# Mutating a nanobody against Vibrio FlaI

The target is the flagellar rod protein FlaI from Vibrio, or possibly one domain of it.

Target sequence: MHLRSEFEQLLDVFCEVNHNMSDCLIQEEIDTEEITSLVDTREQLLQKLLQLISQNGQLASLDKWQNAIEETQAIAGLMQEKTNQIGLSLRKYQHGKRSVQQYRKFI

Starting nanobody, numbered sequentially rather than by an antibody scheme: EVQLLESGGGEVQPGGSLRLSCAASGFDLGGYRTSWYRQAPGKQREWVSVIFRLGIIFYAESVKGRFTISRDNAKNTLYLQMSSLRAEDTAVYYCARSDRSEGGRSERSWGQGTLVTVKP

Backbone model:
Amino acid sequence: MHLRSEFEQLLDVFCEVNHNMSDCLIQEEIDTEEITSLVDTREQLLQKLLQLISQNGQLASLDKWQNAIEETQAIAGLMQEKTNQIGLSLRKYQHGKRSVQQYRKFI
Amino acid sequence: EVQLLESGGGEVQPGGSLRLSCAASGFDLGGYRTSWYRQAPGKQREWVSVIFRLGIIFYAESVKGRFTISRDNAKNTLYLQMSSLRAEDTAVYYCARSDRSEGGRSERSWGQGTLVTVKP
């Protein structure tokens, strides 16, 4: 009850972070400072959520948790795709100021 | 008009403390995810801390246990209490508002920054 309420509150923020990451990754210019902060934040959230699940394994059966993990996997695929695309764009843009800015924003 | 104004920077000895403030106008702080970033000379700007709309807080590993983010919604001000300051904390500190774009374009609003110098 107390544990489930804390889990659901943290899960709401986890889902918000996922949505913010998705919104960031679909932009024409990816804000790499933003995505980096969101990745770090999501990792910390995941660690807390997994700790709660270790205390009550039934939390992992919640539909919202299952949906959030599916979204996380989809975002991981999107990040890998954008990382590859930015790497290719960086090679093309190494001759220009914009390429340097895109590379810095990516990391 | 969205504006963020940092203040409270200055020179401090190692081990010292400072409190940074970020006065917001044109929006309510409590409705947005807000963050502190910093940029040391010659380095890329890095994330320091975040507070979410519901008050949940996270820190970068390098400042965890030494810095405390908070906000005062009545004063519409974001704070960063820094303690046990080290030379590597020398940087220009920025507050930022980040939010999910409903129109498909993401914008992040920045302050102008406040300089923190930790003297050897």
């Amino acid at each position: 009850m107390h544990l489930r309420s804390e889990f659901e509150q943290l899960l709401d923020v986890f889902c918000e972070v996922n949505h913010n990451m998705s919104d960031c990754l679909i932009q024409e210019e990816i804000d790499t400072e933003e995505i980096t902060s969101l990745v770090d934040t999501r990792e910390q959230l995941l660690q807390k959520l997994l700790q709660l699940i270790s205390q009550n394994g039934q939390l992992a059966s919640l539909d919202k948790w299952q949906n959030a993990i599916e979204e996380t996997q989809a975002i991981a695929g999107l990040m890998q795709e954008k990382t590859n695309q930015i790497g290719l764009s960086l090679r093309k843009y190494q001759h220009g100021k914009r390429s340097v800015q895109q590379y810095r924003k990516f990391i | 008009e969205v504006q963020l104004l940092e203040s409270g920077g200055g020179e401090v000895q190692p081990g010292g403390s400072l409190r940074l403030s970020c006065a917001a106008s044109g929006f309510d702080l409590g409705g947005y995810r807000t963050s502190w970033y910093r940029q040391a000379p010659g380095k890329q700007r890095e994330w320091v801390s975040v507070i979410f709309r519901l008050g949940i807080i996270f820190y970068a590993e390098s400042v965890k246990g030494r810095f405390t983010i908070s906000r005062d919604n009545a004063k519409n001000t974001l704070y960063l209490q820094m303690s046990s300051l080290r030379a590597e904390d020398t940087a220009v500190y920025y507050c930022a508002r980040s939010d999910r774009s409903e129109g498909g374009r993401s914008e992040r609003s920045w302050g102008q920054g406040t300089l923190v110098t930790v003297k050897p």

All structures and binding effects here are computed, and none is measured in a laboratory.

## Step 1: I56V

Once I56V is in the sequence, predicted affinity is higher. In the nanobody's CDR2, I56 lies against L10 and V13 on a target helix. Valine, one carbon smaller, keeps both contacts and adds the target's Q9, so it may settle more comfortably on this surface. This design becomes the reference.

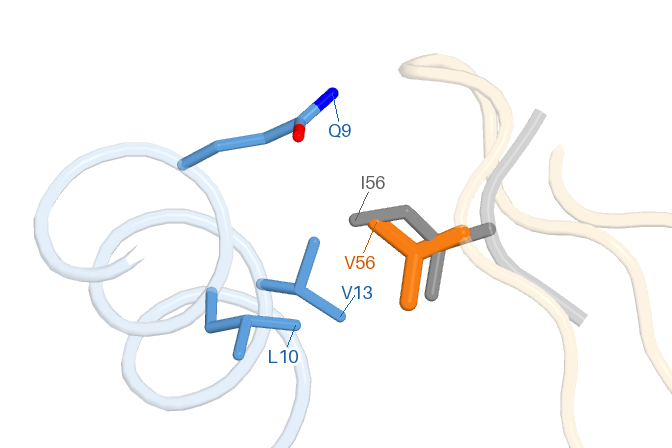
I56V beside target Q9, L10 and V13, with the old side chain gray, the new one orange and the target's residues blue. Only one of the repeated predictions is pictured each time, with dashes for its possible hydrogen bonds; the text follows the consensus of the predictions, so the two can differ.

## Step 2: F52Y

Following F52Y, modelled binding is greatly reduced. F52 in CDR2 rests among the target's V13, E16, V17 and T41, whereas the tyrosine variant cannot be placed reliably. The only addition is a hydroxyl, which suggests that this largely nonpolar patch has little room for a polar tip. F52 stays.

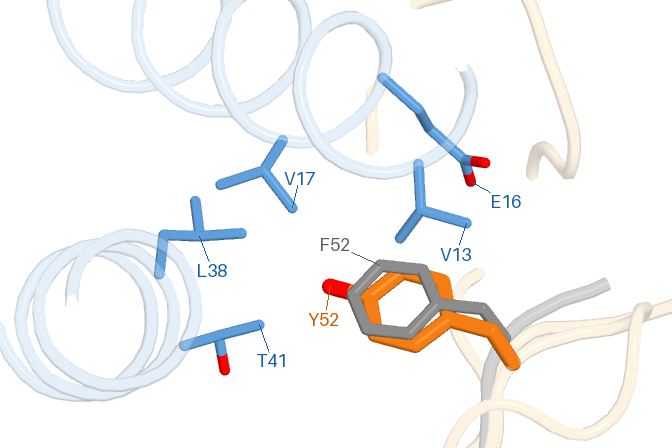
F52Y with target V13, E16, V17, L38 and T41.

## Step 3: V50N and S106K

Together, V50N and S106K are predicted to improve binding. V50 in CDR2 only grazes the target's T41, while asparagine hydrogen-bonds to it, a natural pairing of an amide with threonine. Position 106 in CDR3 has no lasting contact as either serine or lysine. The hydrogen bond is the visible gain, although the two effects are not separated. Both mutations enter the reference.

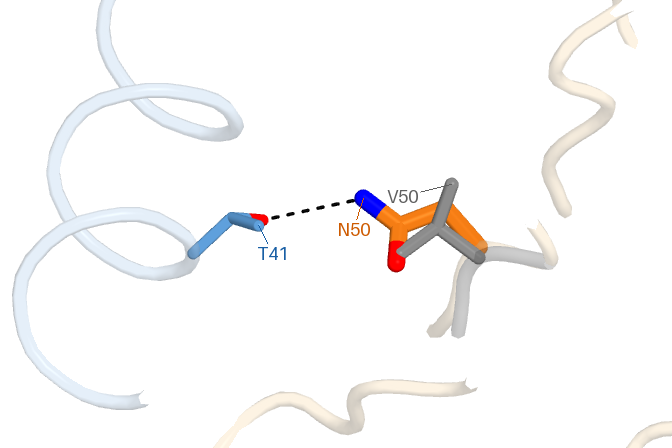
V50N next to target T41.

## Step 4: V56Y and R105V

With V56Y and R105V in place, computed affinity is lower. In the current reference, V56 contacts only the target's V13. Tyrosine keeps that contact, reaches L10 and hydrogen-bonds to Q9. In CDR3, valine gives up the glancing contact of R105 with the target's Q27 and D31. Either the ring's bulk or the loss of positive charge near an acidic surface could be responsible, and neither mutation is kept.

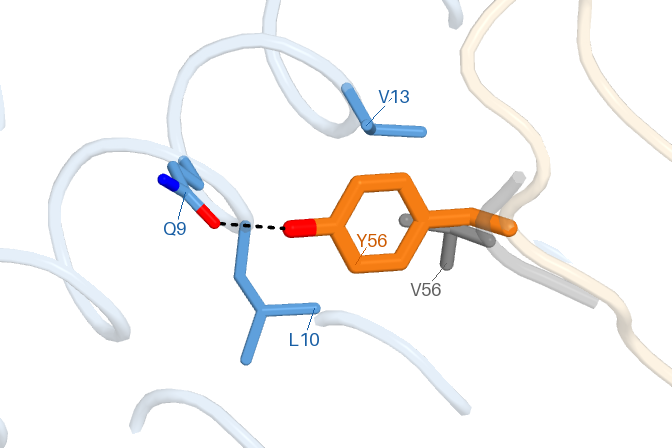
V56Y with target Q9, L10 and V13.

## Step 5: F52K and V56L

After F52K and V56L, predicted binding falls sharply. No dependable complex emerges, so the new contacts are unknown. Lysine replaces the ring covering the target's V13 and V17 with a flexible, charged chain, a plausible mismatch. Leucine's extra bulk near the target's V13 may also contribute. The reference is unchanged.

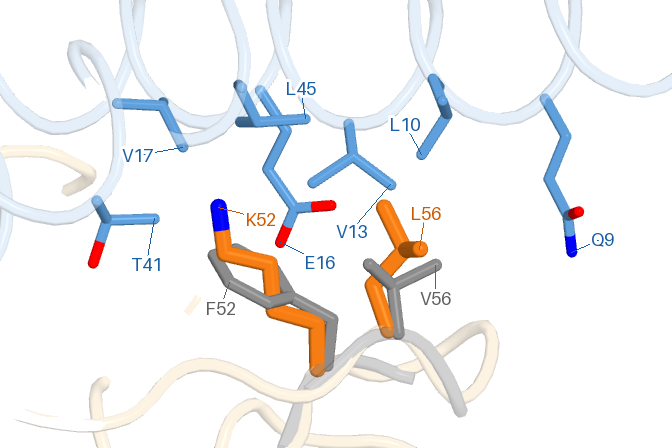
F52K and V56L laid onto the earlier design's pose, with target residues including L10, V13, E16, V17 and T41.

## Step 6: G30S and N50V

G30S with N50V is expected to impair binding. Position 30 in CDR1 has no stable contact before or after. Returning to valine at 50 trades the hydrogen bond with the target's T41 for a faint touch, and a new salt bridge from the nanobody's K106 to the target's D23 does not rescue the design. This supports a role for N50, though G30S is not ruled out. Both mutations are dropped.

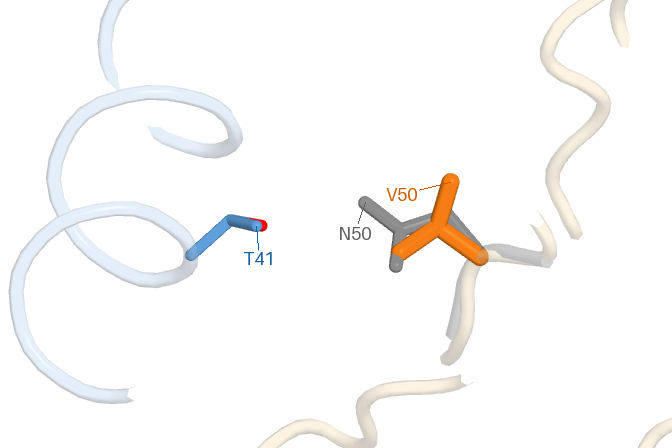
N50V next to target T41.

## Step 7: F52H

Once F52H is introduced, predicted affinity is much lower. Histidine still touches the target's V13 and hydrogen-bonds to E16, but loses V17 and T41. Elsewhere, the nanobody's L54 meets target V13 and its S98 hydrogen-bonds to target E34, while its F58 leaves target K48. These new contacts apparently cannot replace the broad nonpolar face of F52, which is retained.

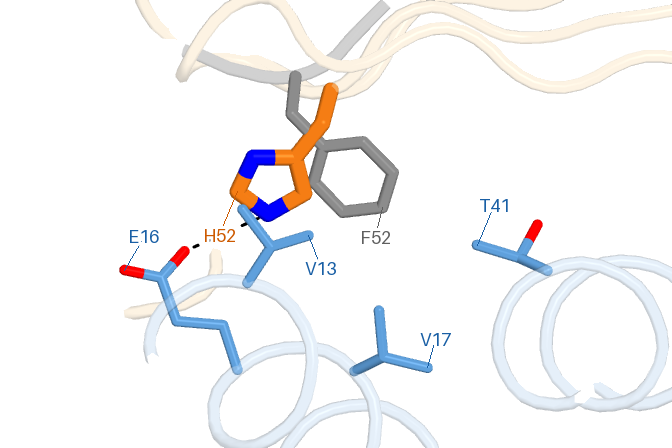
F52H among target V13, E16, V17 and T41.

## Step 8: F52Y and R108N

Following F52Y and R108N, computed binding is far weaker. In the reference, R108 of CDR3 forms salt bridges with the target's D31, E33 and E34 and lies against E34. A short, neutral asparagine cannot supply those bridges, and the variant has no well-defined binding position. F52Y is already very damaging alone, so the cost of R108N cannot be read from this pair. Neither is kept.

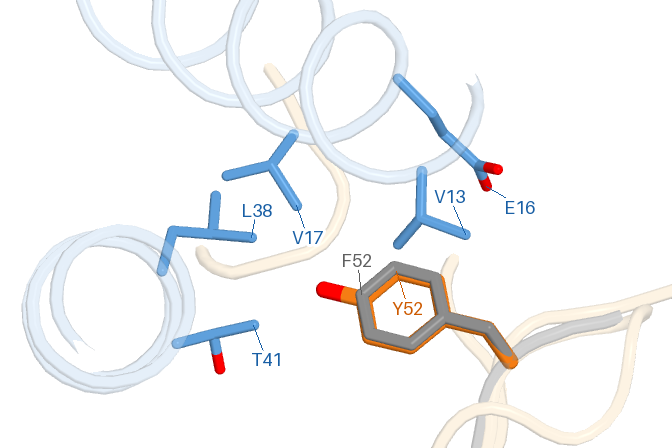
F52Y laid onto the earlier design's pose, with target V13, E16, V17, L38 and T41.

## Step 9: S101K

S101K is predicted to make little difference to binding. S101 in CDR3 just brushes the target's D23. Lysine could in principle pair with that carboxylate, but it forms no persistent contact, so a nearby opposite charge is no guarantee of a salt bridge. The reference keeps serine.

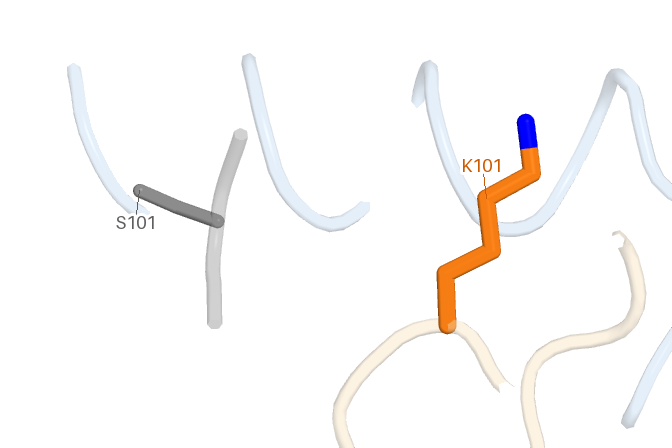
S101K with the old binder laid onto the new pose and no target residue close enough to draw.

## Step 10: R108K

With R108K in the sequence, modelled affinity is much lower. Lysine preserves the salt bridges to the target's D31 and E34, but loses the bridge to E33 and the packing against E34. The nanobody's R53 also loses its bridge to target E16. Charge alone seems insufficient, perhaps because arginine's broad guanidinium group spans the acidic cluster better than lysine's compact amine. R108 stays.

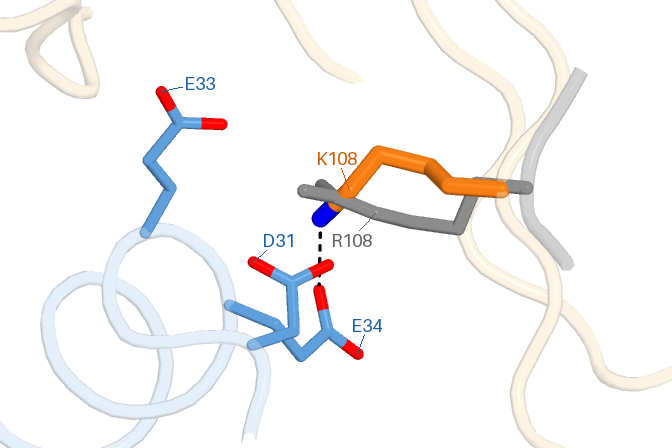
R108K with target D31, E33 and E34.

## Step 11: S98R

Following S98R, predicted binding is greatly reduced. S98 in CDR3 has no regular partner on the target, while arginine gains a salt bridge to the target's E34, so the contacts do not explain the loss. Crowding is one possibility, since the nanobody's R33 and R108 already engage that glutamate. The mutation is discarded.

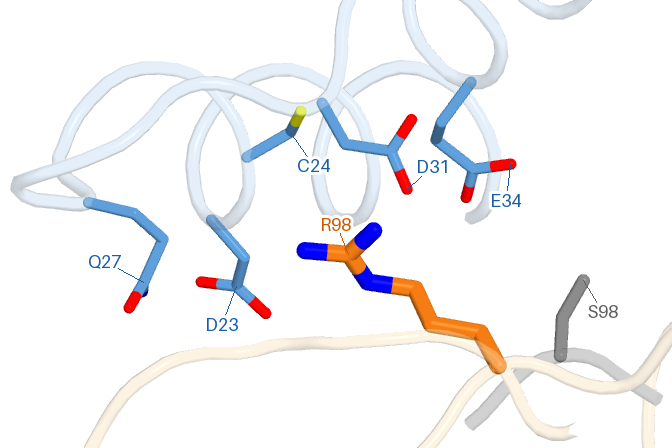
S98R with target D23, C24, Q27, D31 and E34.

## Step 12: R108H

R108H is expected to impair binding severely. Where arginine bridges the target's D31, E33 and E34, the histidine variant yields no trustworthy arrangement. Histidine is shorter and mostly uncharged at neutral pH, so it probably lacks both the reach and the charge for this cluster. The reference stands.

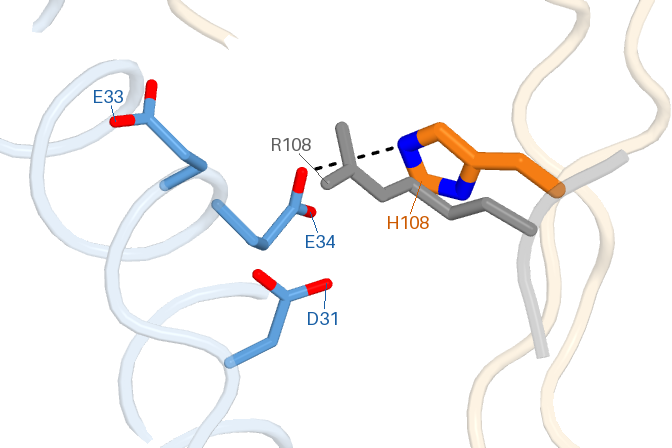
R108H beside target D31, E33 and E34.

## Step 13: V56I and R105N

Once V56I and R105N are present, computed affinity is far lower. Isoleucine contacts the target's L10 as well as V13, while asparagine loses the light touch of R105 on target Q27 and D31. Step 1 already favors valine over isoleucine, and removing R105 may weaken electrostatic attraction, but such small contact changes hardly explain so large a drop. Neither mutation carries forward.

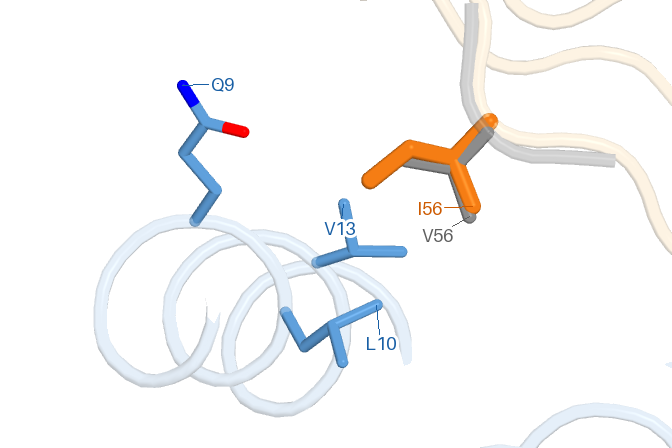
V56I with target Q9, L10 and V13.

## Step 14: Y59L

After Y59L, modelled binding is reduced. This CDR2 position hydrogen-bonds to the target's Q44 through its backbone, and leucine preserves that bond. The nanobody's K64 even adds another to Q44. The contacts leave the loss unexplained, though tyrosine may help support the nanobody's own structure. Y59 remains.

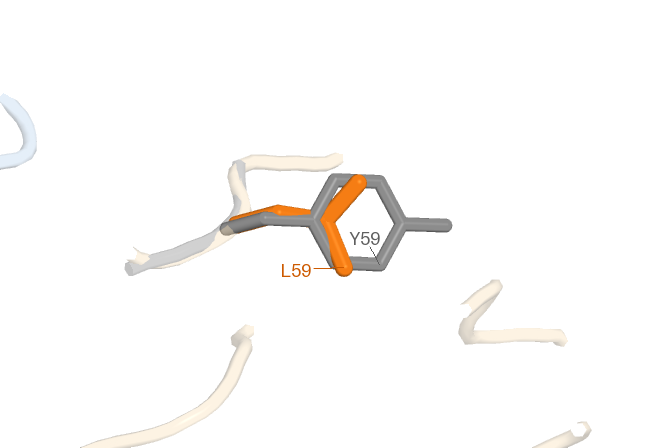
Y59L, with no target residue near enough to draw.

## Step 15: V56N and S101R

V56N and S101R together are predicted to leave binding about the same. Asparagine maintains valine's contact with the target's V13 and adds a hydrogen bond to Q9. Arginine at 101, like lysine earlier, loses serine's marginal contact with target D23 and finds no stable partner. Position 56 thus appears to tolerate a small polar residue, but the reference does not change.

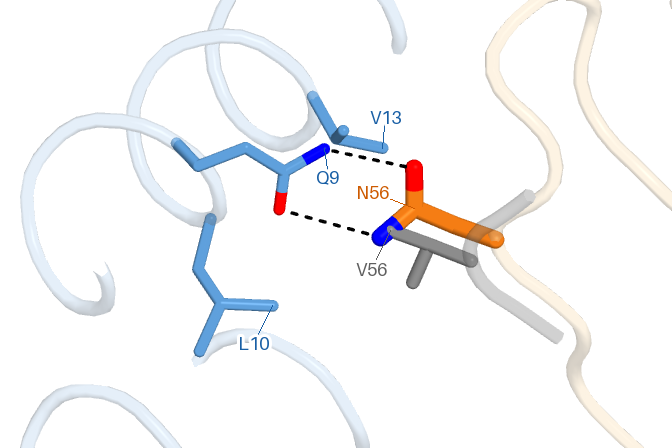
V56N with target Q9, L10 and V13.

## Step 16: F58D

With F58D in place, predicted affinity is much lower. F58 in CDR2 lies across the target's T41, Q44, L45 and K48, and the aspartate variant has no reliable placement. Although target K48 offers an opposite charge, a short carboxylate presumably cannot replace a ring spread over successive helical turns. F58 is retained.

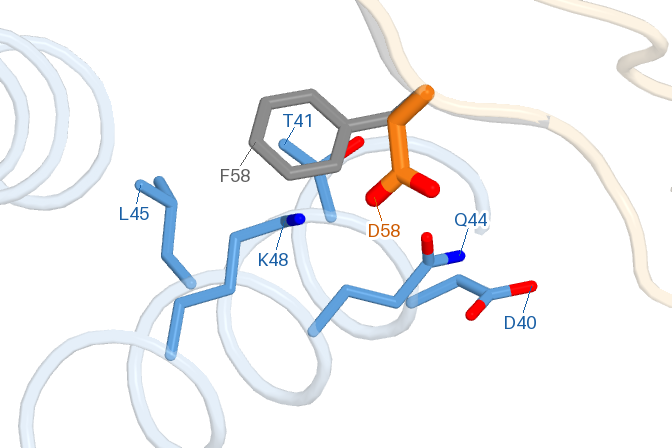
F58D laid onto the earlier design's pose, with target D40, T41, Q44, L45 and K48.

## Step 17: F52Y and R108H

Following F52Y and R108H, computed binding is greatly reduced. The pair alters both the ring on the target's V13 and V17 and the arginine at its acidic cluster, and no convincing complex results. Each mutation is very costly alone, and there is no sign that they compensate for each other. Neither is adopted.

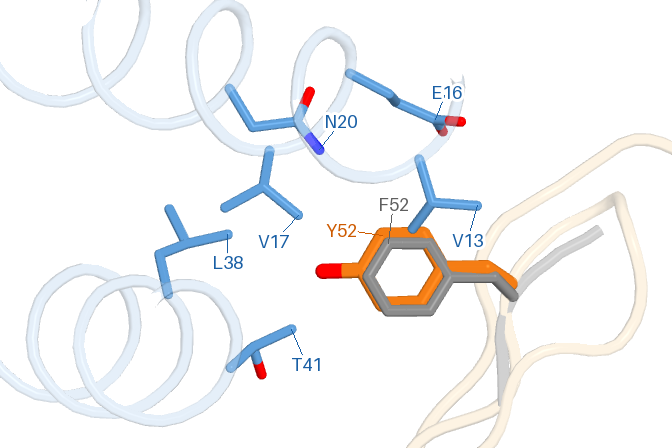
F52Y with target V13, E16, V17, N20, L38 and T41.

## The design with V50N, I56V and S106K

The best design is the reference from step 3, which carries V50N, I56V and S106K. It is predicted to bind far better than the starting nanobody, and its interface is modelled with confidence.

Final sequence: EVQLLESGGGEVQPGGSLRLSCAASGFDLGGYRTSWYRQAPGKQREWVSNIFRLGVIFYAESVKGRFTISRDNAKNTLYLQMSSLRAEDTAVYYCARSDRSEGGRKERSWGQGTLVTVKP

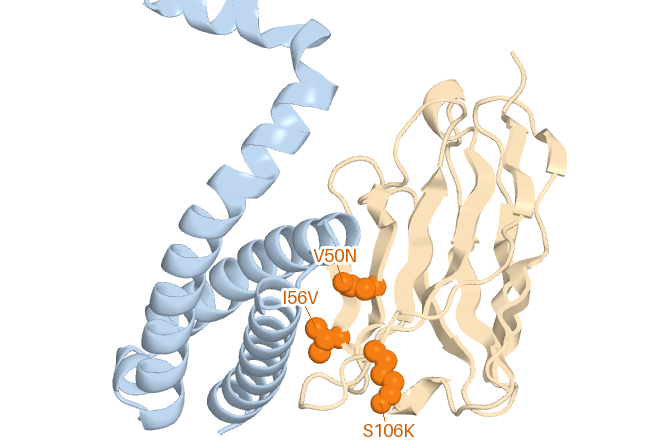
The whole final complex, with the target pale blue, the nanobody pale orange and the side chains that differ from the start as orange spheres.

On FlaI's helical face, the predictions favor phenylalanine at nanobody positions 52 and 58, the first over target V13 and V17 and the second along the stretch from T41 to K48. Beside these rings they favor a compact residue at 56, with valine preferred to isoleucine, and probably an asparagine at 50 to hydrogen-bond with target T41. Tyrosine is preferred to leucine at 59.

For the target's acidic D31, E33 and E34, the predictions favor arginine specifically at nanobody position 108. The nanobody's R33, R45 and R53 form further salt bridges, to target E34, E33 and E16 respectively, and its framework Y37 and W47 add packing, although none of these is tested by mutation. R105 may be worth keeping, since both paired changes that remove it fare worse.

The predictions argue against polar or charged replacements for either phenylalanine, against even lysine at 108, and against arginine at 98, while positive charge at 101 brings no evident gain. They favor preserving the two rings and R108 over collecting extra contacts, because several variants gain a hydrogen bond or salt bridge and still lose predicted affinity.